The target is a DUF2241 domain-containing protein from Spirochaetota, possibly just one domain of it. The site is mostly helical and mixes hydrophobic side chains with polar and charged ones. The binder is an antibody Fv.

Target sequence: MDPASGETDLTILLANLEPVLSARRYVFHLGGEDLWGPQPPVPWATICEEEGTTYILDTDQADSIGLAYRDQWARITLHIHSSLHAVGLTAAVSGVLATNGISANMVAGYFHDHLFIPFAHAARALGLLKQLGECTNTGREDSNHG

Starting design: VH: QVQLQQSDAELVKPGASVKISCKASGYDVTYDFMHWAKQKPEQGLEWIGYILYFLGAAKYNEKFKGKATLTADKSSSTAYMQLNSLTSEDSAVYFCKRETPDHWGQGTTLTVSS VL: DIQMTQSPASLSVSVGETVTITCRASENIELELAWYQQKQGKSPQLLVYAADVLEDGVPSRFSGSGSGTQYSLKINSLQSEDFGSYYCQHYDHSPETFGGGTRLEIK

This is the structural model for those sequences.
Amino acid sequence: MDPASGETDLTILLANLEPVLSARRYVFHLGGEDLWGPQPPVPWATICEEEGTTYILDTDQADSIGLAYRDQWARITLHIHSSLHAVGLTAAVSGVLATNGISANMVAGYFHDHLFIPFAHAARALGLLKQLGECTNTGREDSNHG
Amino acid sequence: QVQLQQSDAELVKPGASVKISCKASGYDVTYDFMHWAKQKPEQGLEWIGYILYFLGAAKYNEKFKGKATLTADKSSSTAYMQLNSLTSEDSAVYFCKRETPDHWGQGTTLTVSS
Amino acid sequence: DIQMTQSPASLSVSVGETVTITCRASENIELELAWYQQKQGKSPQLLVYAADVLEDGVPSRFSGSGSGTQYSLKINSLQSEDFGSYYCQHYDHSPETFGGGTRLEIK
């Protein structure tokens, strides 16, 4: 088996990126140590920082505890499941979005990476990531009609 | 300021090939998709395909496979489209376009004449 | 491939009129639709993306609307600089096809 070049390995990873847009909208909320109320929602994520705790909540959760928010975020999950030893996956994803003027906040889960995108840019961000997968599918290029 | 400067108009004979260039300036092209489109006089636009600079990966409209070949040179910020086996049906203005924000090259007029 | 059917093919109208141009996609394009204006001899310029978002610098007399397979561009109180050709384009997936165009002419 010939070893693929770094770019070829990255091409295979990108071809299998499988971005999926969540139907939910999210907010980033700076709170104290705990969320409010006797039955607080379970946030999508909790991030402890020295300045305070960041909660990522969907808008239904935020509304249920009366949180005010201005910005809403979409979540795109990268469904690629293979171990990522190749350099450049995060850079390529972030680079494509940034080059196209789209802010993204990446959160690495145990199984998947998740992107939080301004909601107004959600469809466009998803399209760009699908484009990235479509154009890097080397098996399809090798079998293209001539 | 962003600029997409395309190569000069071409007058060529049927059966020849031509290579149209699109030089980008004013932004980093590394992760950009450069699109190409065809427009015949008094007709609509046709999407040809795009190329992703950093990998040189291209995606084509099926109608243009075999006709067009897209390449890019990241170091010179220049994308290229080669058109092969030219016929009068290939006479058109060809545009390059960055993905976002919207910006188009000035167009390259190709005339294929016997 | 998604076919984009744009209508009308041409319009002859006067300054101050309100114009609506429609674009129908052969399948759901999920708001991934752009509108371009093209003056004769010039490159196209983006007016609207994501079906209803105005590009920076585009006058508010332009508005986009629609969902699913049906989309419209509306120009309120037409100005003399608005004459030219208009194209829709979907960018849901490749190929990113254009509508056939609408030529907007002065009456």

All structures and binding effects here are computed, not measured. Numbering runs sequentially along each chain, without an antibody scheme. Binder residues are marked heavy or light, and all others belong to the target. Each trial mutates the template, the best design so far.

Trial 1. What happens on changing heavy Tyr31 to His in CDR-H1 and heavy Leu55 to Tyr in CDR-H2?

Prediction: The variant is a much poorer predicted binder. Heavy Tyr31 lies against Ala91, Ala92, Gly95 and Val96, whose small side chains leave room for a ring. The smaller, more polar histidine loses Ala91, while heavy position 55 trades Glu7 for Leu14 and Thr136. Either mutation could be responsible.

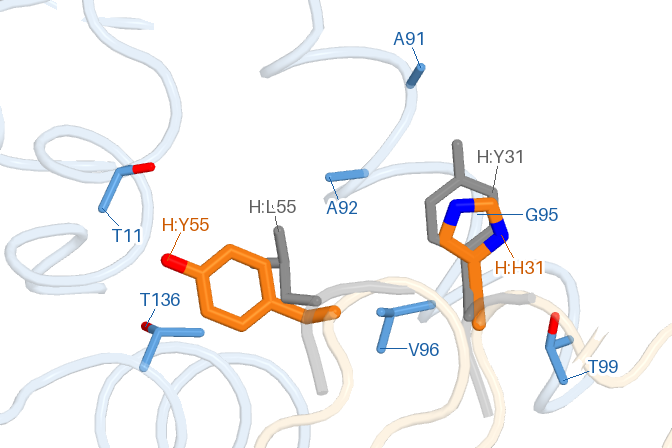
Heavy Tyr31 to His and Leu55 to Tyr near target Ala91, Val96 and Thr136, with old side chains gray, new ones orange and target residues blue. Throughout, dashed lines are the polar contacts of just the one model drawn; a bond that most other predictions lack is treated as absent in the text.

Trial 2. How does the design fare with heavy Tyr31 to Glu and heavy Phe33 to Leu?

Prediction: It becomes a far poorer predicted binder, with no reliable pose. Heavy Phe33 in the template covers Val96, Leu128, Gln131 and Leu132. Removing both CDR-H1 rings and putting a charge by a nonpolar patch probably undermines the packing.

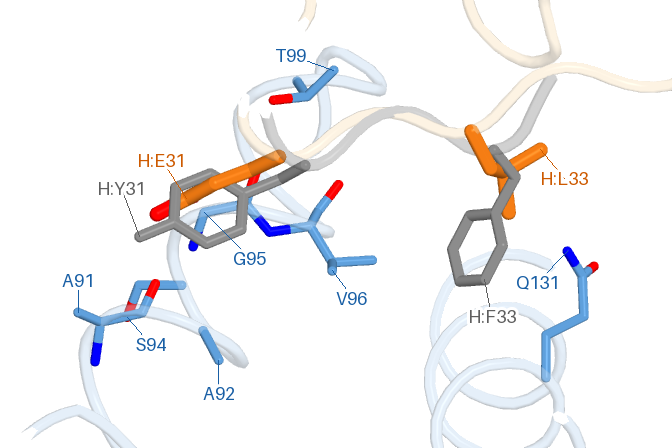
Heavy Tyr31 to Glu and Phe33 to Leu, overlaid on the template's pose near target Ala92, Val96 and Gln131.

Trial 3. What follows from light Glu55 to Gly in CDR-L2 and light Glu96 to His in CDR-L3?

Prediction: This is a better predicted binder and becomes the template. Light position 55 makes no lasting target contact, and light position 96 only grazes Gln131, before and after. Shedding negative charge may help, but the contacts do not explain the gain.

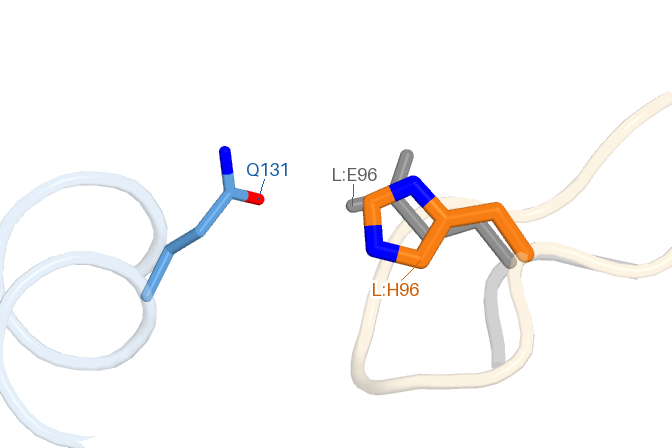
Light Glu96 to His beside target Gln131.

Trial 4. What is the effect of heavy Leu52 to Gln with heavy Leu55 to Tyr?

Prediction: A much poorer predicted binder results, and its placement is uncertain. In the template, heavy Leu52 rests on Cys135, and heavy Leu55 brushes Thr11, Leu14 and Thr136. A polar amide and a bulky ring may suit this largely nonpolar edge badly.

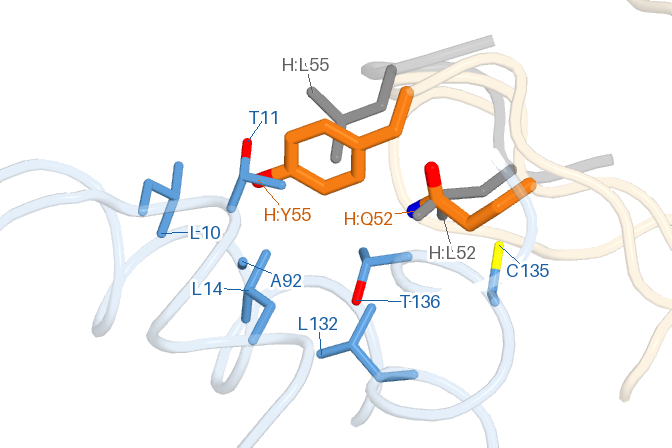
Heavy Leu52 to Gln and Leu55 to Tyr near target Leu14, Cys135 and Thr136.

Trial 5. What about heavy Phe33 to Ile and heavy Leu55 to Ile?

Prediction: The pair makes a far poorer predicted binder. Heavy Ile33 keeps Gln131 but loses Val96 and Leu132, and heavy Ile55 remains marginal. Heavy Leu52 and Phe54 pick up Leu132, the latter also Leu14, without rescuing the design. Isoleucine branches close to the backbone, which may fit badly at either position.

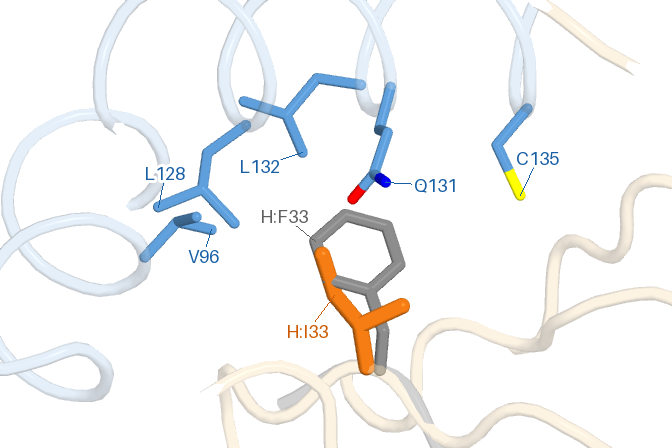
Heavy Phe33 to Ile near target Val96, Gln131 and Leu132.

Trial 6. What do heavy Asp28 to Asn and light Ser94 to Lys do?

Prediction: The variant is a comparable predicted binder, so the template stays. Old and new side chains only skim Thr99 and Glu134, respectively, and the lysine forms no salt bridge. Heavy Tyr50 loses its hydrogen bond to the Gln131 backbone at no evident net cost.

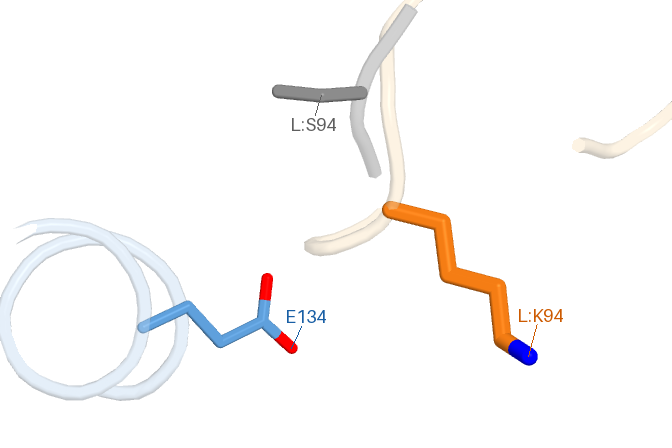
Light Ser94 to Lys beside target Glu134.

Trial 7. How do heavy Phe33 to Met and heavy Pro101 to Tyr in CDR-H3 compare with the template?

Prediction: They give a poorer predicted binder. Heavy Met33 preserves the contacts with Val96, Gln131 and Leu132, and heavy Tyr101 leans on Arg124, which proline hardly reached. Heavy Lys59 also gains Cys135, and light His96 settles against Gln131, so the contacts leave the decline unexplained.

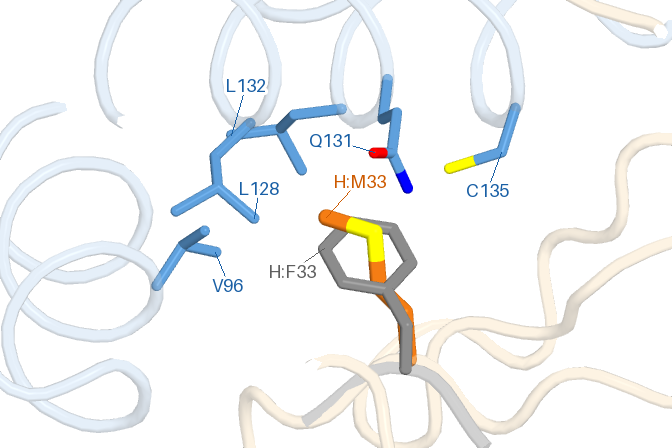
Heavy Phe33 to Met near target Val96, Gln131 and Leu132.

Trial 8. What comes of heavy Asp32 to Ser and heavy Leu55 to Met?

Prediction: The result is a much poorer predicted binder, although heavy Met55 sits more closely on Thr11 and Thr136. The shorter serine nearly lets go of Thr99, heavy Arg98 loses its hydrogen bond to the Thr99 backbone, and heavy Glu99 leaves Asn100. Loosening here may contribute, but every pair that replaces heavy Leu55 has also fared badly.

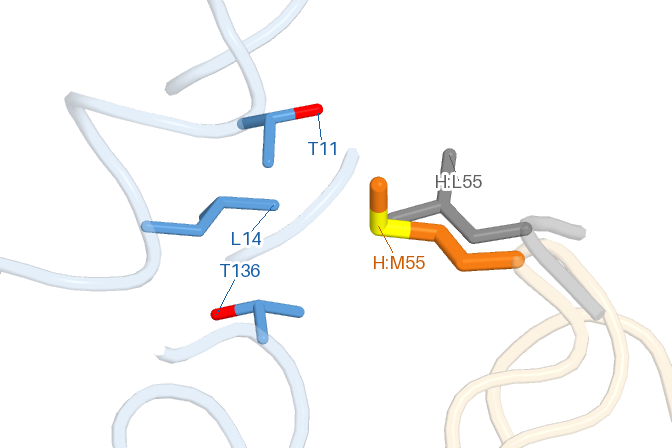
Heavy Leu55 to Met near target Thr11, Leu14 and Thr136.

Trial 9. What happens with heavy Phe54 to Tyr and heavy Arg98 to Glu?

Prediction: This design is a poorer predicted binder. The ring, now bearing a hydroxyl, moves from Ala92 to Leu10. Glutamate reverses the charge at heavy position 98 and cannot donate arginine's hydrogen bond to the Thr99 backbone. Either change may outweigh the new packing of light His96 on Gln131.

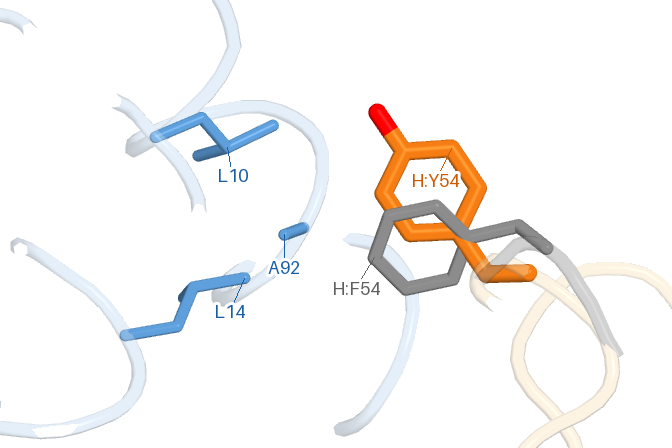
Heavy Phe54 to Tyr near target Leu10, Leu14 and Ala92.

Trial 10. What is the effect of heavy Thr100 to Lys and heavy Pro101 to Leu?

Prediction: The variant is a better predicted binder and takes over as the template. Heavy Thr100 hydrogen-bonded to Asn100, whereas the lysine bonds to it through its own backbone and packs against it. Heavy Leu101 still only grazes Arg124, but heavy Glu99 gains a backbone hydrogen bond to that arginine. Replacing rigid proline may let CDR-H3 settle differently, though neither mutation is tested alone. The heavy Arg98 bond to Thr99 disappears, so it seems dispensable.

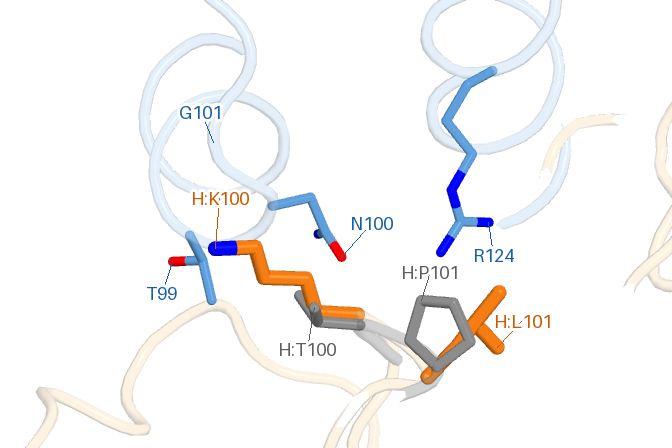
Heavy Thr100 to Lys and Pro101 to Leu near target Asn100 and Arg124.

Trial 11. How does heavy Phe33 to Met fare alongside heavy Phe54 to Leu?

Prediction: It is about as good a predicted binder as the template, which stays. Heavy Met33 keeps only Gln131, heavy Leu54 loosens from Ala92, and light His96 loses a hydrogen bond to Gln131. New packing may compensate: heavy Leu52 on Leu132, heavy Lys59 on Cys135 and light Glu32 on Arg124. Neither ring appears essential in this setting.

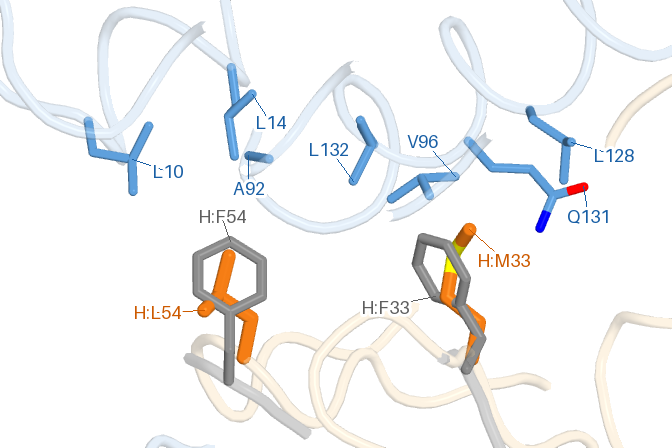
Heavy Phe33 to Met and Phe54 to Leu near target Ala92, Val96 and Gln131.

Trial 12. What follows from heavy Asp32 to Tyr and heavy Glu99 to Tyr?

Prediction: A far poorer predicted binder emerges, without a dependable pose. In the template, heavy Asp32 rests on Thr99, while heavy Glu99 forms a salt bridge with Arg124, hydrogen-bonds to Gln131 and packs against Asn100 and Leu128. Tyrosine cannot supply that charge pairing, and the added rings may crowd the interface.

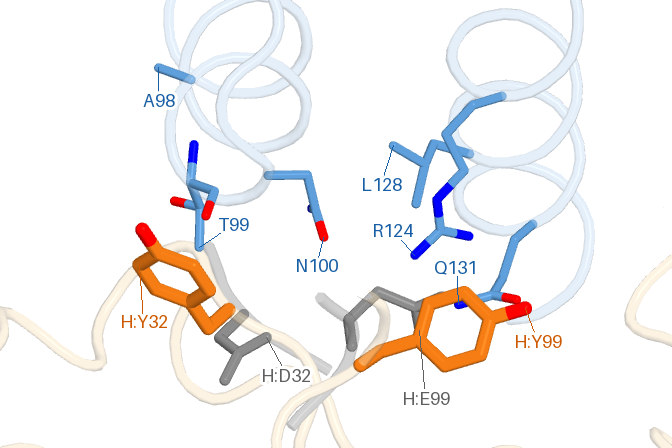
Heavy Asp32 to Tyr and Glu99 to Tyr, overlaid on the template's pose near target Thr99, Arg124 and Gln131.

Trial 13. What about heavy Gly56 to Asn and light Glu30 to Leu in CDR-L1?

Prediction: The design is neither a better nor a poorer predicted binder, and the template stays. Heavy position 56 has no stable target contact, and light position 30 scarcely reaches Ala123 as either residue, which probably explains the tolerance.

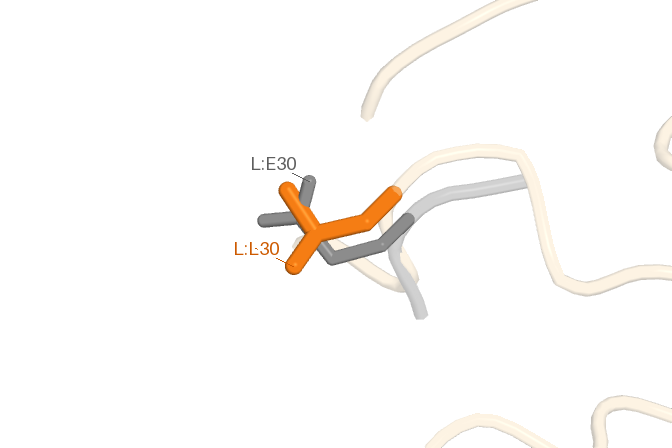
Light Glu30 to Leu, with no target residue near enough to draw.

Trial 14. What do heavy Gly56 to Asn and light Ser94 to Thr do?

Prediction: They yield a similar predicted binder and are not kept. Heavy Asn56 again makes no lasting contact, and threonine's extra methyl group leaves the faint contact with Glu134 unchanged.

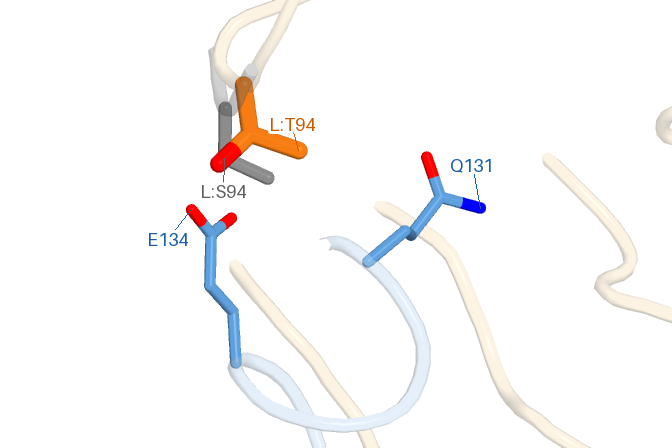
Light Ser94 to Thr near target Gln131 and Glu134.

Trial 15. What comes of heavy Tyr31 to Trp and light Ser94 to Val?

Prediction: As a predicted binder, the variant is level with the template, which stays. Tryptophan keeps Ala92, Gly95 and Val96 and exchanges Ala91 for Leu132, suggesting that a large ring suits this patch. Light Val94 still just brushes Glu134. Elsewhere, gains and losses may cancel: heavy Phe33 reaches Cys135, heavy Tyr60 reaches Asp142, heavy Phe54 shifts from Ala92 to Leu10, and light His96 loses its bond to Gln131.

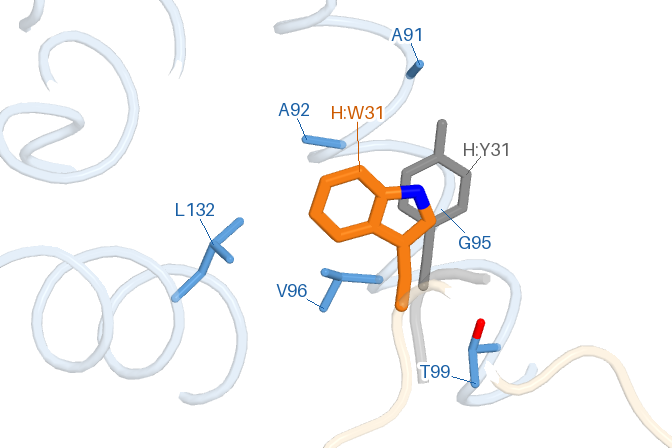
Heavy Tyr31 to Trp near target Ala92, Gly95, Val96 and Leu132.

The best design comes from trial 10 and carries light Glu55 to Gly, light Glu96 to His, heavy Thr100 to Lys and heavy Pro101 to Leu. It is a far better predicted binder than the starting design, with a confidently modelled interface.

Final design: VH: QVQLQQSDAELVKPGASVKISCKASGYDVTYDFMHWAKQKPEQGLEWIGYILYFLGAAKYNEKFKGKATLTADKSSSTAYMQLNSLTSEDSAVYFCKREKLDHWGQGTTLTVSS VL: DIQMTQSPASLSVSVGETVTITCRASENIELELAWYQQKQGKSPQLLVYAADVLGDGVPSRFSGSGSGTQYSLKINSLQSEDFGSYYCQHYDHSPHTFGGGTRLEIK

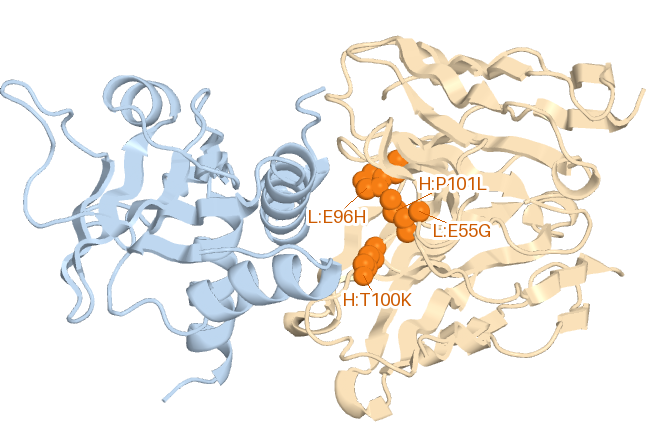
The final complex, with the target pale blue, the binder pale orange and side chains that differ from the start as orange spheres.

The predictions favor a large aromatic residue at heavy position 31, over Ala92, Gly95 and Val96, and Phe at heavy position 33, against Val96, Gln131 and Leu132, with Met sometimes tolerated. Heavy Tyr50, Leu52 and Ala57 cover Cys135, and heavy Phe54 adds nonpolar contact with Ala92. On the polar side, they favor heavy Glu99 paired with Arg124, heavy Asp32 on Thr99, and heavy Lys100 against Asn100, together with heavy Leu101. Light Glu32 and Tyr91 support the hold on Arg124, and light His96, introduced with light Gly55, bonds to Gln131.

Heavy positions 28 and 56 and light positions 30 and 94 accept the changes tried without benefit. Because mutations come in pairs, individual blame is uncertain, but the predictions argue against smaller polar or charged residues at heavy position 31, Leu or Ile at heavy position 33, and replacing heavy Asp32, Leu52, Leu55 or Glu99.